# Reading the interface between a nanobody and a Ycf48/Hcf136-like protein

The starting design is a 119-residue nanobody that meets its target with all three CDR loops and part of its framework. The target is a photosynthesis system II assembly factor Ycf48/Hcf136-like domain-containing protein from Bdelloidea, possibly just one domain of it. All structures and binding effects here are computed, not measured.

Target sequence: MTIHFIWIQNSSTRGSNVLIEKGDGRQARVRNGETDGVNWEVPRWTSGQRLIVNNNGPRIWFVDRDNALLVSTDEGNSWHHYMAIRGGDRYGMMIRDDGVAFQKL

Starting nanobody: QVQLVESGGGLVQAGGSLRLSCAASGYTSSIFNMGWYRQAPGKERELVAGIIIRKGITYYADSVKGRFTISRDNAKNTVYLQMNSLKPEDTAVYYCAALDRRDLEVRYWGQGTQVTVSS

Folding the sequences together gives this model.
């Protein structure tokens, strides 16, 4: 079991909306200033799926590997530690001008 | 600053219902979401339910989904937790919590209200 994110808040000023793709065909499009409810597990490394955030610019990819959320800004060519996670924890995703943050619920 | 005051706890038989209330006061305009957490003796405090104040988006722990309902009254800065079909394992101190949009963890806690479910 990995973490879930429950809602997506677009607080960015860069564009009119953000597209988030879960990697299994599910996606959300969240307008500037809006919050949309979801209930998505972050993809595990072994699934081959990645969570992709497109905020009118370079895509930011996330994946769960070994109790850590990893991030890539080069379409999966390199991965960096973003934060430690514990399976079953729930988060809100916050899209901001300085990147993506997760509010632990 | 924000102050949170819970009410509505008590003793109830299994299968019964309780309604908790949490009134927020102070600088409440910064609050993004509010919620209920609980802590049973010897256990960590855990999320029960939460709500995004402006959008009304709700979220629940799996253990309470379908039995508990969180709601709000915008006019009073108050959230409610309707707890139905209560079980002994729901016995805990229930805490109201609030976060602003910049918080990565809960910023404000209430004092807690005891809920005891007898078999």
């Amino acid at each position: 079991m990995t973490i879930h994110f429950i809602w997506i808040q677009n607080s960015s000023t860069r564009g009119s909306n953000v597209l988030i793709e879960k990697g299994d065909g599910r996606q959300a499009r969240v307008r500037n200033g809006e919050t949309d409810g979801v209930n998505w597990e972050v993809p595990r490394w072994t699934s081959g799926q990645r969570l992709i955030v497109n905020n009118n610019g370079p895509r930011i990819w996330f994946v769960d590997r070994d109790n850590a959320l990893l991030v890539s800004t080069d379409e999966g060519n390199s991965w960096h530690h973003y934060m430690a996670i514990r399976g079953g924890d729930r988060y809100g995703m916050m899209i901001r001008d300085d990147g993506v943050a997760f509010q632990k619920l | 600053q924000v102050q949170l005051v819970e009410s509505g706890g008590g003793l109830v038989q299994a299968g019964g219902s309780l309604r908790l209330s949490c009134a927020a006061s102070g600088y409440t305009s910064s609050i993004f979401n509010m919620g209920w957490y609980r802590q049973a003796p010897g256990k960590e405090r855990e999320l029960v339910a939460g709500i995004i104040i402006r959008k009304g988006i709700t979220y629940y722990a799996d253990s309470v989904k379908g039995r508990f309902t969180i709601s709000r009254d915008n006019a009073k800065n108050t959230v409610y937790l309707q707890m139905n079909s209560l079980k002994p394992e729901d016995t805990a101190v229930y805490y109201c919590a609030a976060l602003d949009r910049r918080d990565l963890e809960v910023r404000y806690w209430g004092q807690g209200t005891q809920v005891t479910v007898s078999s």

Numbering runs sequentially along each chain, without an antibody numbering scheme. Binder F32, I52 and Y59 rest against target W7, while binder Y37, L47 and Y59 meet target L105. CDR3 makes backbone hydrogen bonds with target Q103 and K104. Binder E44, K55 and D62 form salt bridges with target R86, E34 and R90, respectively.

Each round mutates the parent sequence, meaning the best design so far.

## Round 1: L104P and E105S

Q: In CDR3, binder L104 shares a backbone hydrogen bond with target K104, which binder E105 only grazes. What do L104P and E105S do?

A: Predicted binding is stronger, and this becomes the parent sequence. The proline nestles against target W7, Q9 and M94, and both new residues hydrogen-bond through their backbones to target Q103. The pose shifts: binder K55 gains a salt bridge to target D36, while binder E44 loses its bridge. Proline may stiffen the loop and supply a compact nonpolar surface, though the serine may share the credit.

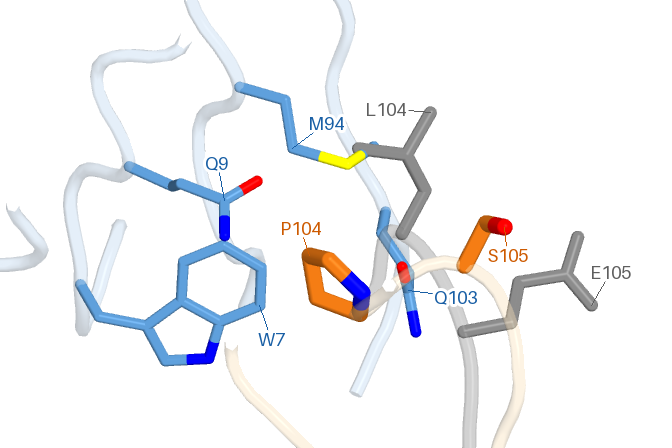
L104P and E105S near target W7, Q9, M94 and Q103, with the old binder laid onto the new pose; old side chains are gray, new ones orange and target residues blue. The close-ups each come from a single predicted structure, whose polar contacts are dashed; the text follows the consensus of the predictions, so the two can differ.

## Round 2: F32Y and Y59G

Q: Binder F32 in CDR1 lies against target W7 and T35, and binder Y59 in CDR2 against target I6 and L105. How do F32Y and Y59G fare?

A: The calculation strongly disfavors them and finds no reliable pose. Glycine removes a whole ring from a nonpolar patch, a plausible cost, while the added hydroxyl at 32 cannot be judged separately.

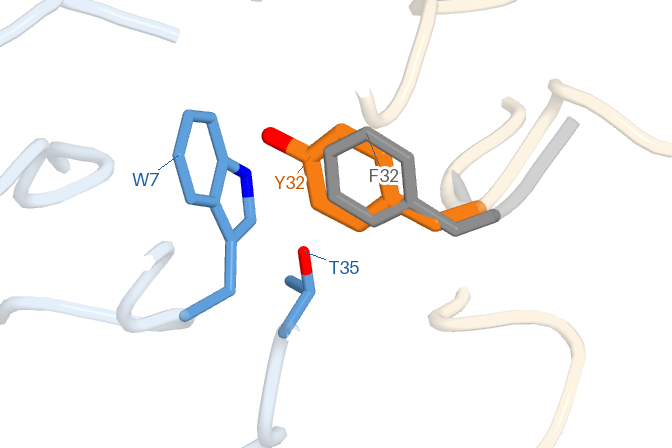
F32Y beside target W7 and T35, laid onto the parent's pose.

## Round 3: F32A and L99I

Q: Binder F32 and CDR3 residue L99 both touch target W7. What follows from F32A with L99I?

A: Predicted binding is much weaker, and the nanobody's placement is uncertain. Losing one ring and moving a neighboring branch point may spoil the fit around the tryptophan.

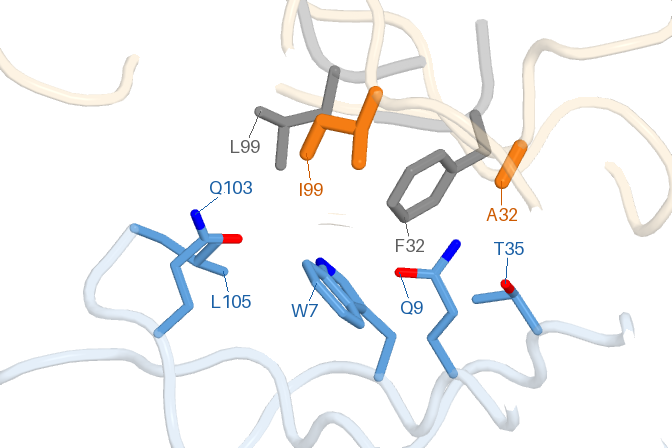
L99I and F32A with target W7, Q9, T35, Q103 and L105.

## Round 4: N33D and K55L

Q: Binder N33 in CDR1 hydrogen-bonds to target W7, and binder K55 in CDR2 pairs with target D36 and touches G37. What about N33D and K55L?

A: This pair is heavily disfavored by the calculation, with no dependable pose. Leucine cannot make the salt bridge, and aspartate may bring an unpaired charge next to the tryptophan.

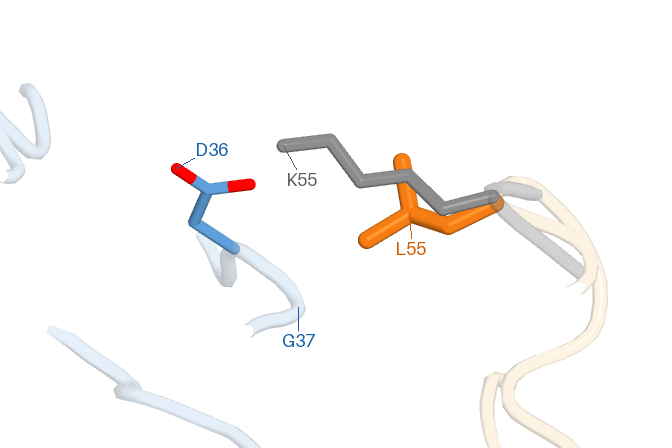
K55L near target D36 and G37, laid onto the parent's pose.

## Round 5: Y59F and P104T

Q: Binder Y59 contacts target I6 and L105, while binder P104 meets target W7, Q9, M94 and Q103. What is the effect of Y59F and P104T?

A: The result is far weaker predicted binding and no settled pose. Threonine may loosen CDR3, although the missing tyrosine hydroxyl could also matter.

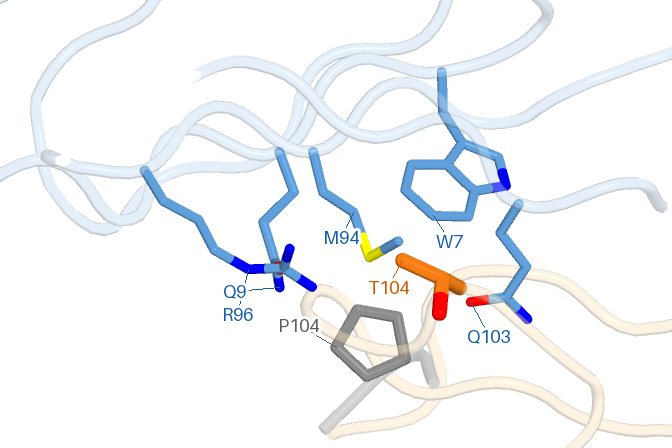
P104T among target W7, Q9, M94, R96 and Q103, laid onto the parent's pose.

## Round 6: F32I and R101L

Q: Binder F32 rests on target W7 and T35, and the backbone of binder R101 in CDR3 hydrogen-bonds to target Q9. How does the design respond to F32I and R101L?

A: Predicted binding becomes much weaker, without a trustworthy pose. Isoleucine is nonpolar but may not reproduce phenylalanine's flat face. Leucine could in principle keep the backbone bond, so its role is unclear.

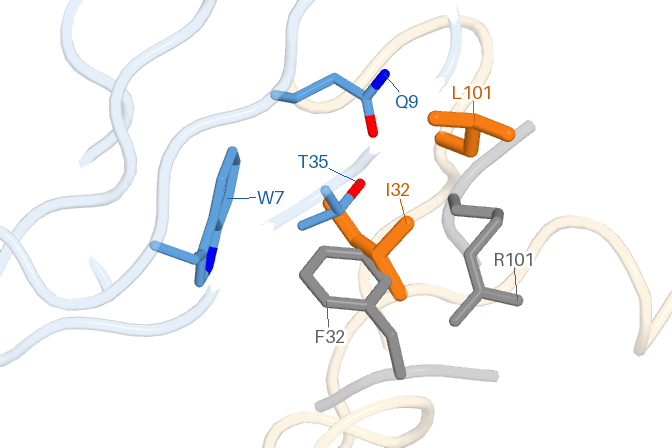
F32I and R101L with target W7, Q9 and T35.

## Round 7: S105Y and R107D

Q: In CDR3, the backbone of binder S105 bonds to target Q103, and binder R107 bonds to the backbone of target K104. What happens with S105Y and R107D?

A: The calculation disfavors the variant by a wide margin and cannot place it reliably. Aspartate cannot donate a hydrogen bond as arginine does, and tyrosine may crowd the loop.

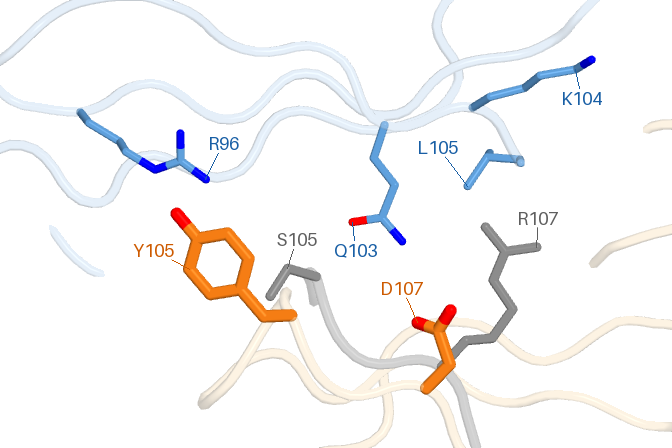
S105Y and R107D near target R96, Q103, K104 and L105, laid onto the parent's pose.

## Round 8: I52L and R107K

Q: Binder I52 in CDR2 touches target I6 and W7, and binder R107 bonds to the target K104 backbone. What do I52L and R107K bring?

A: The calculation favors them, and they join the parent sequence. Leucine retains the old contacts and also reaches target G37. Lysine keeps the hydrogen bond and leans against target L105. Both seem to refine the fit while preserving the chemistry, and either could drive the gain.

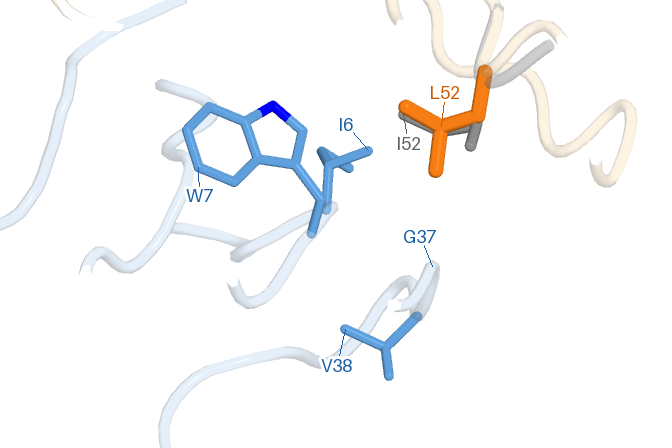
I52L with target I6, W7, G37 and V38.

## Round 9: N33S and R101K

Q: Binder N33 bonds to target W7, and the binder R101 backbone to target Q9. Where do N33S and R101K lead?

A: They lead to much weaker predicted binding. Serine, perhaps too short, makes no lasting target contact. The backbone at 101 now bonds to target T35, and binder K107 loses target L105, suggesting that CDR3 sits differently.

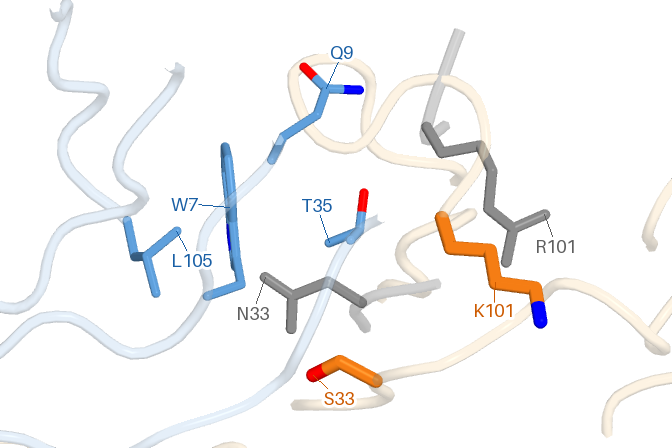
R101K and N33S with target W7, Q9, T35 and L105.

## Round 10: N33H and P104S

Q: Binder N33 bonds to target W7, and binder P104 sits against target W7, Q9 and M94. How do N33H and P104S compare?

A: Predicted binding is far weaker. Histidine only brushes target W7 and L105. Serine keeps target W7 and hydrogen-bonds to Q9 but loses M94. Binder Y59 also parts from target L105, and binder D62 from target M1. The new polar bond apparently cannot make up for these losses.

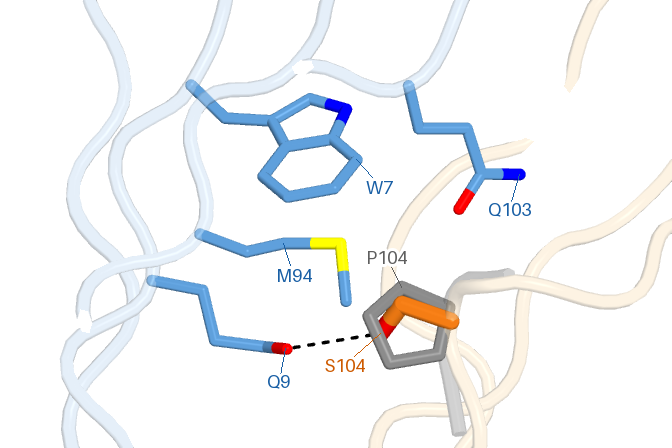
P104S with target W7, Q9, M94 and Q103.

## Round 11: R54H and Y59L

Q: In CDR2, binder R54 skims target T35 and D36, while binder Y59 now contacts target I6, R90 and L105. What comes of R54H and Y59L?

A: The pair is strongly disfavored by the calculation, and no clear pose emerges. Given its broader contacts, the tyrosine is the likelier loss.

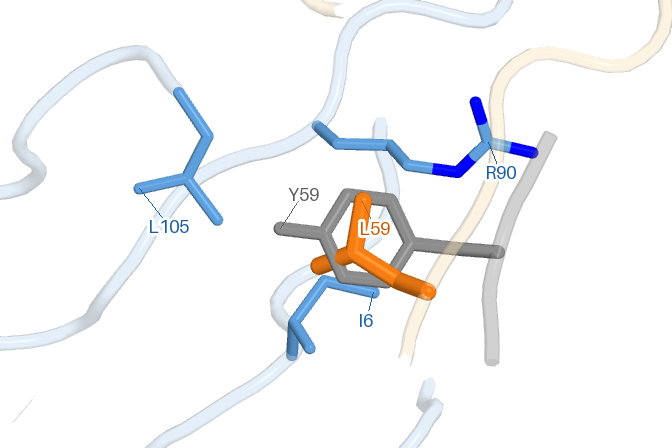
Y59L with target I6, R90 and L105.

## Round 12: L99Y and R101Y

Q: Binder L99 touches target W7, and the binder R101 backbone bonds to target Q9. What do L99Y and R101Y do to CDR3?

A: Predicted binding weakens sharply and the pose is unresolved. The aromatic rings may not fit where the loop approaches the target so closely.

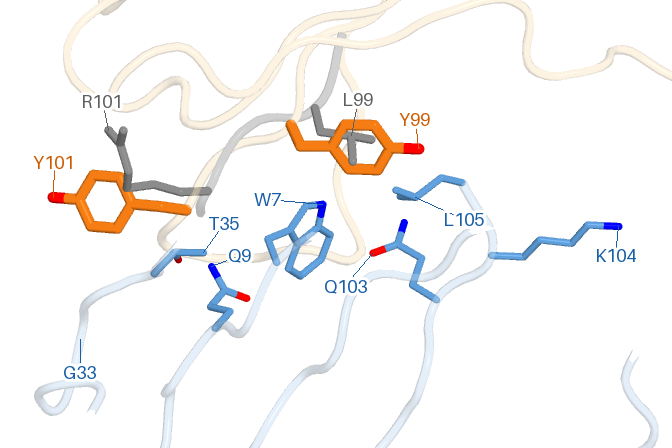
L99Y and R101Y with target W7, Q9, G33, T35, Q103, K104 and L105.

## Round 13: L52A and R54K

Q: Binder L52 covers target I6, W7 and G37, while binder R54 lightly touches target T35 and D36. How do L52A and R54K turn out?

A: The calculation heavily disfavors them. Lysine gains a salt bridge with target E34, but alanine only grazes target I6, and binder N33 loses its bond to target W7. The lost nonpolar contact probably outweighs the new charge pair.

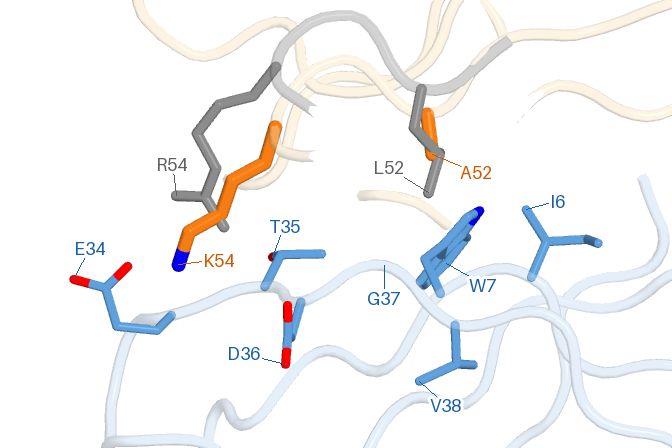
L52A and R54K with target I6, W7, E34, T35, D36, G37 and V38.

## Round 14: T58A and Y59M

Q: Binder T58 in CDR2 has a glancing contact with target N39, and binder Y59 meets target I6, R90 and L105. What is expected of T58A and Y59M?

A: Much weaker binding is predicted, with no convincing pose. Flexible methionine may be a poor substitute for tyrosine's rigid ring.

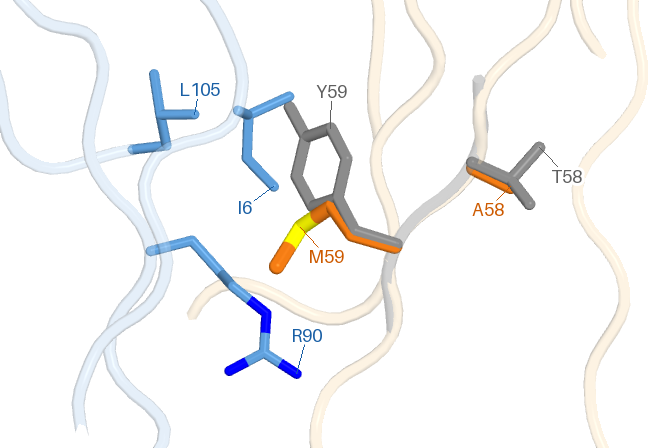
Y59M and T58A near target I6, R90 and L105, laid onto the parent's pose.

## Round 15: R54V and T58N

Q: Binder R54 lies at the edge of target T35 and D36, and binder T58 at the edge of target N39. What do R54V and T58N change?

A: Predicted binding is about the same, and the parent sequence stays. Neither new residue holds a target contact, and binder L52 loses target I6. These positions seem peripheral, which suggests that the accompanying mutations at 52 and 59 caused the losses in rounds 11, 13 and 14.

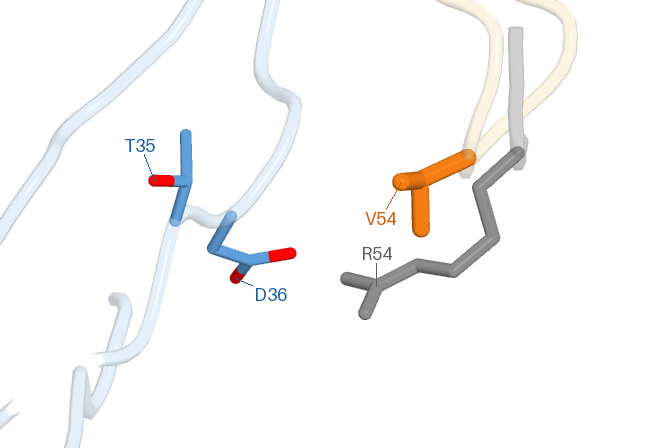
R54V near target T35 and D36.

## Round 16: K55D and P104H

Q: Binder K55 pairs with target D36, and binder P104 meets target W7, Q9 and M94. How do K55D and P104H fare?

A: They are strongly disfavored by the calculation, which leaves the pose in doubt. Aspartate probably repels target D36, and histidine gives up proline's compact shape and backbone restraint.

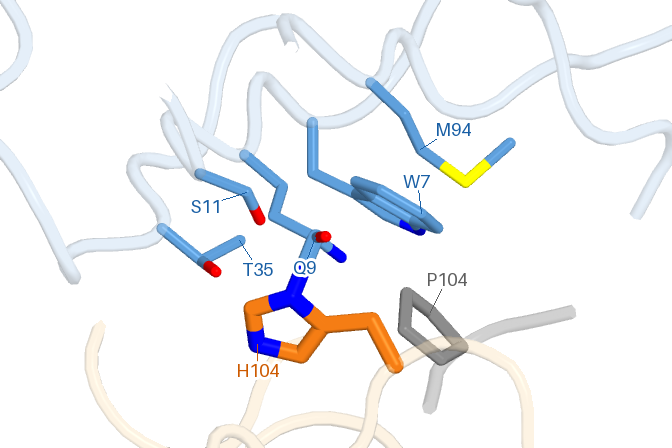
P104H with target W7, Q9, S11, T35 and M94.

## Round 17: N33S and Y59I

Q: Binder N33 bonds to target W7, and binder Y59 spans target I6, R90 and L105. What results from N33S and Y59I?

A: Predicted binding is far weaker, with no secure placement. Serine may fall short of the tryptophan, and isoleucine may cover less surface than tyrosine.

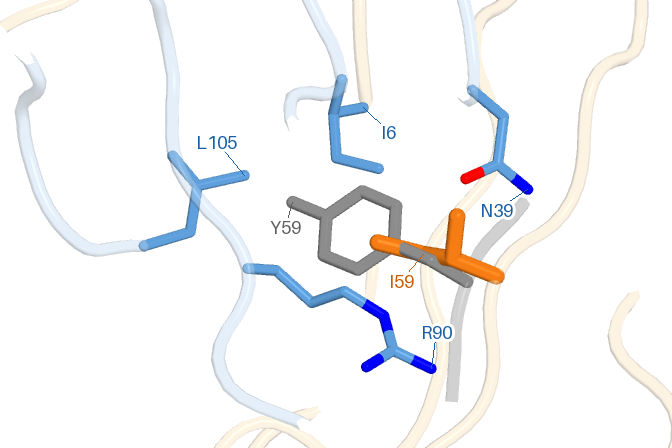
Y59I with target I6, N39, R90 and L105.

## The resulting design

The best design comes from round 8 and carries I52L, L104P, E105S and R107K. Its predicted binding is much stronger than that of the start, and its interface is modelled with confidence.

Final nanobody: QVQLVESGGGLVQAGGSLRLSCAASGYTSSIFNMGWYRQAPGKERELVAGILIRKGITYYADSVKGRFTISRDNAKNTVYLQMNSLKPEDTAVYYCAALDRRDPSVKYWGQGTQVTVSS

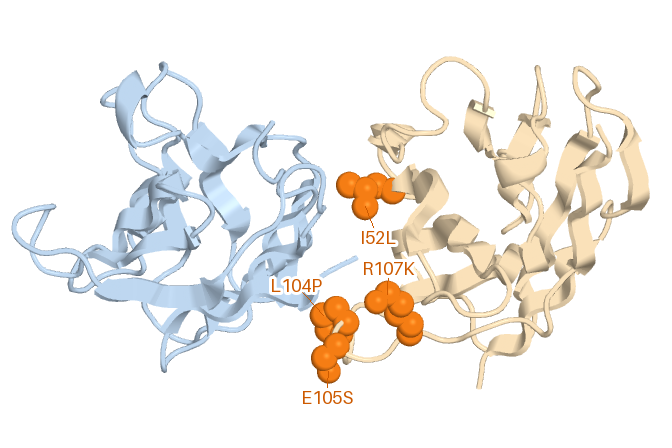
The final complex, with the target pale blue, the binder pale orange and side chains that differ from the start as orange spheres.

## What this target wants from a binder

The predictions favor a close fit around target W7: phenylalanine at binder 32, leucines at 52 and 99, proline at 104, and a hydrogen-bonding asparagine at 33. Target L105 anchors another patch, met by binder Y37, L47, Y59 and K107. Position 59 appears to want tyrosine specifically, since every variant replacing it is disfavored, even the one with phenylalanine.

At the polar contacts, the predictions favor lysine at binder 55 opposite target D36, and a positively charged hydrogen-bond donor at 107 for the target K104 backbone. They also favor keeping binder R101, whose backbone bonds to target Q9, and a small serine at 105. Binder positions 54 and 58 look more tolerant.

The changes to avoid are shrinking the nonpolar contacts, adding bulky rings to CDR3, and placing acids at binder 33, 55 or 107. Because every round pairs two mutations, these preferences for individual positions remain inferences.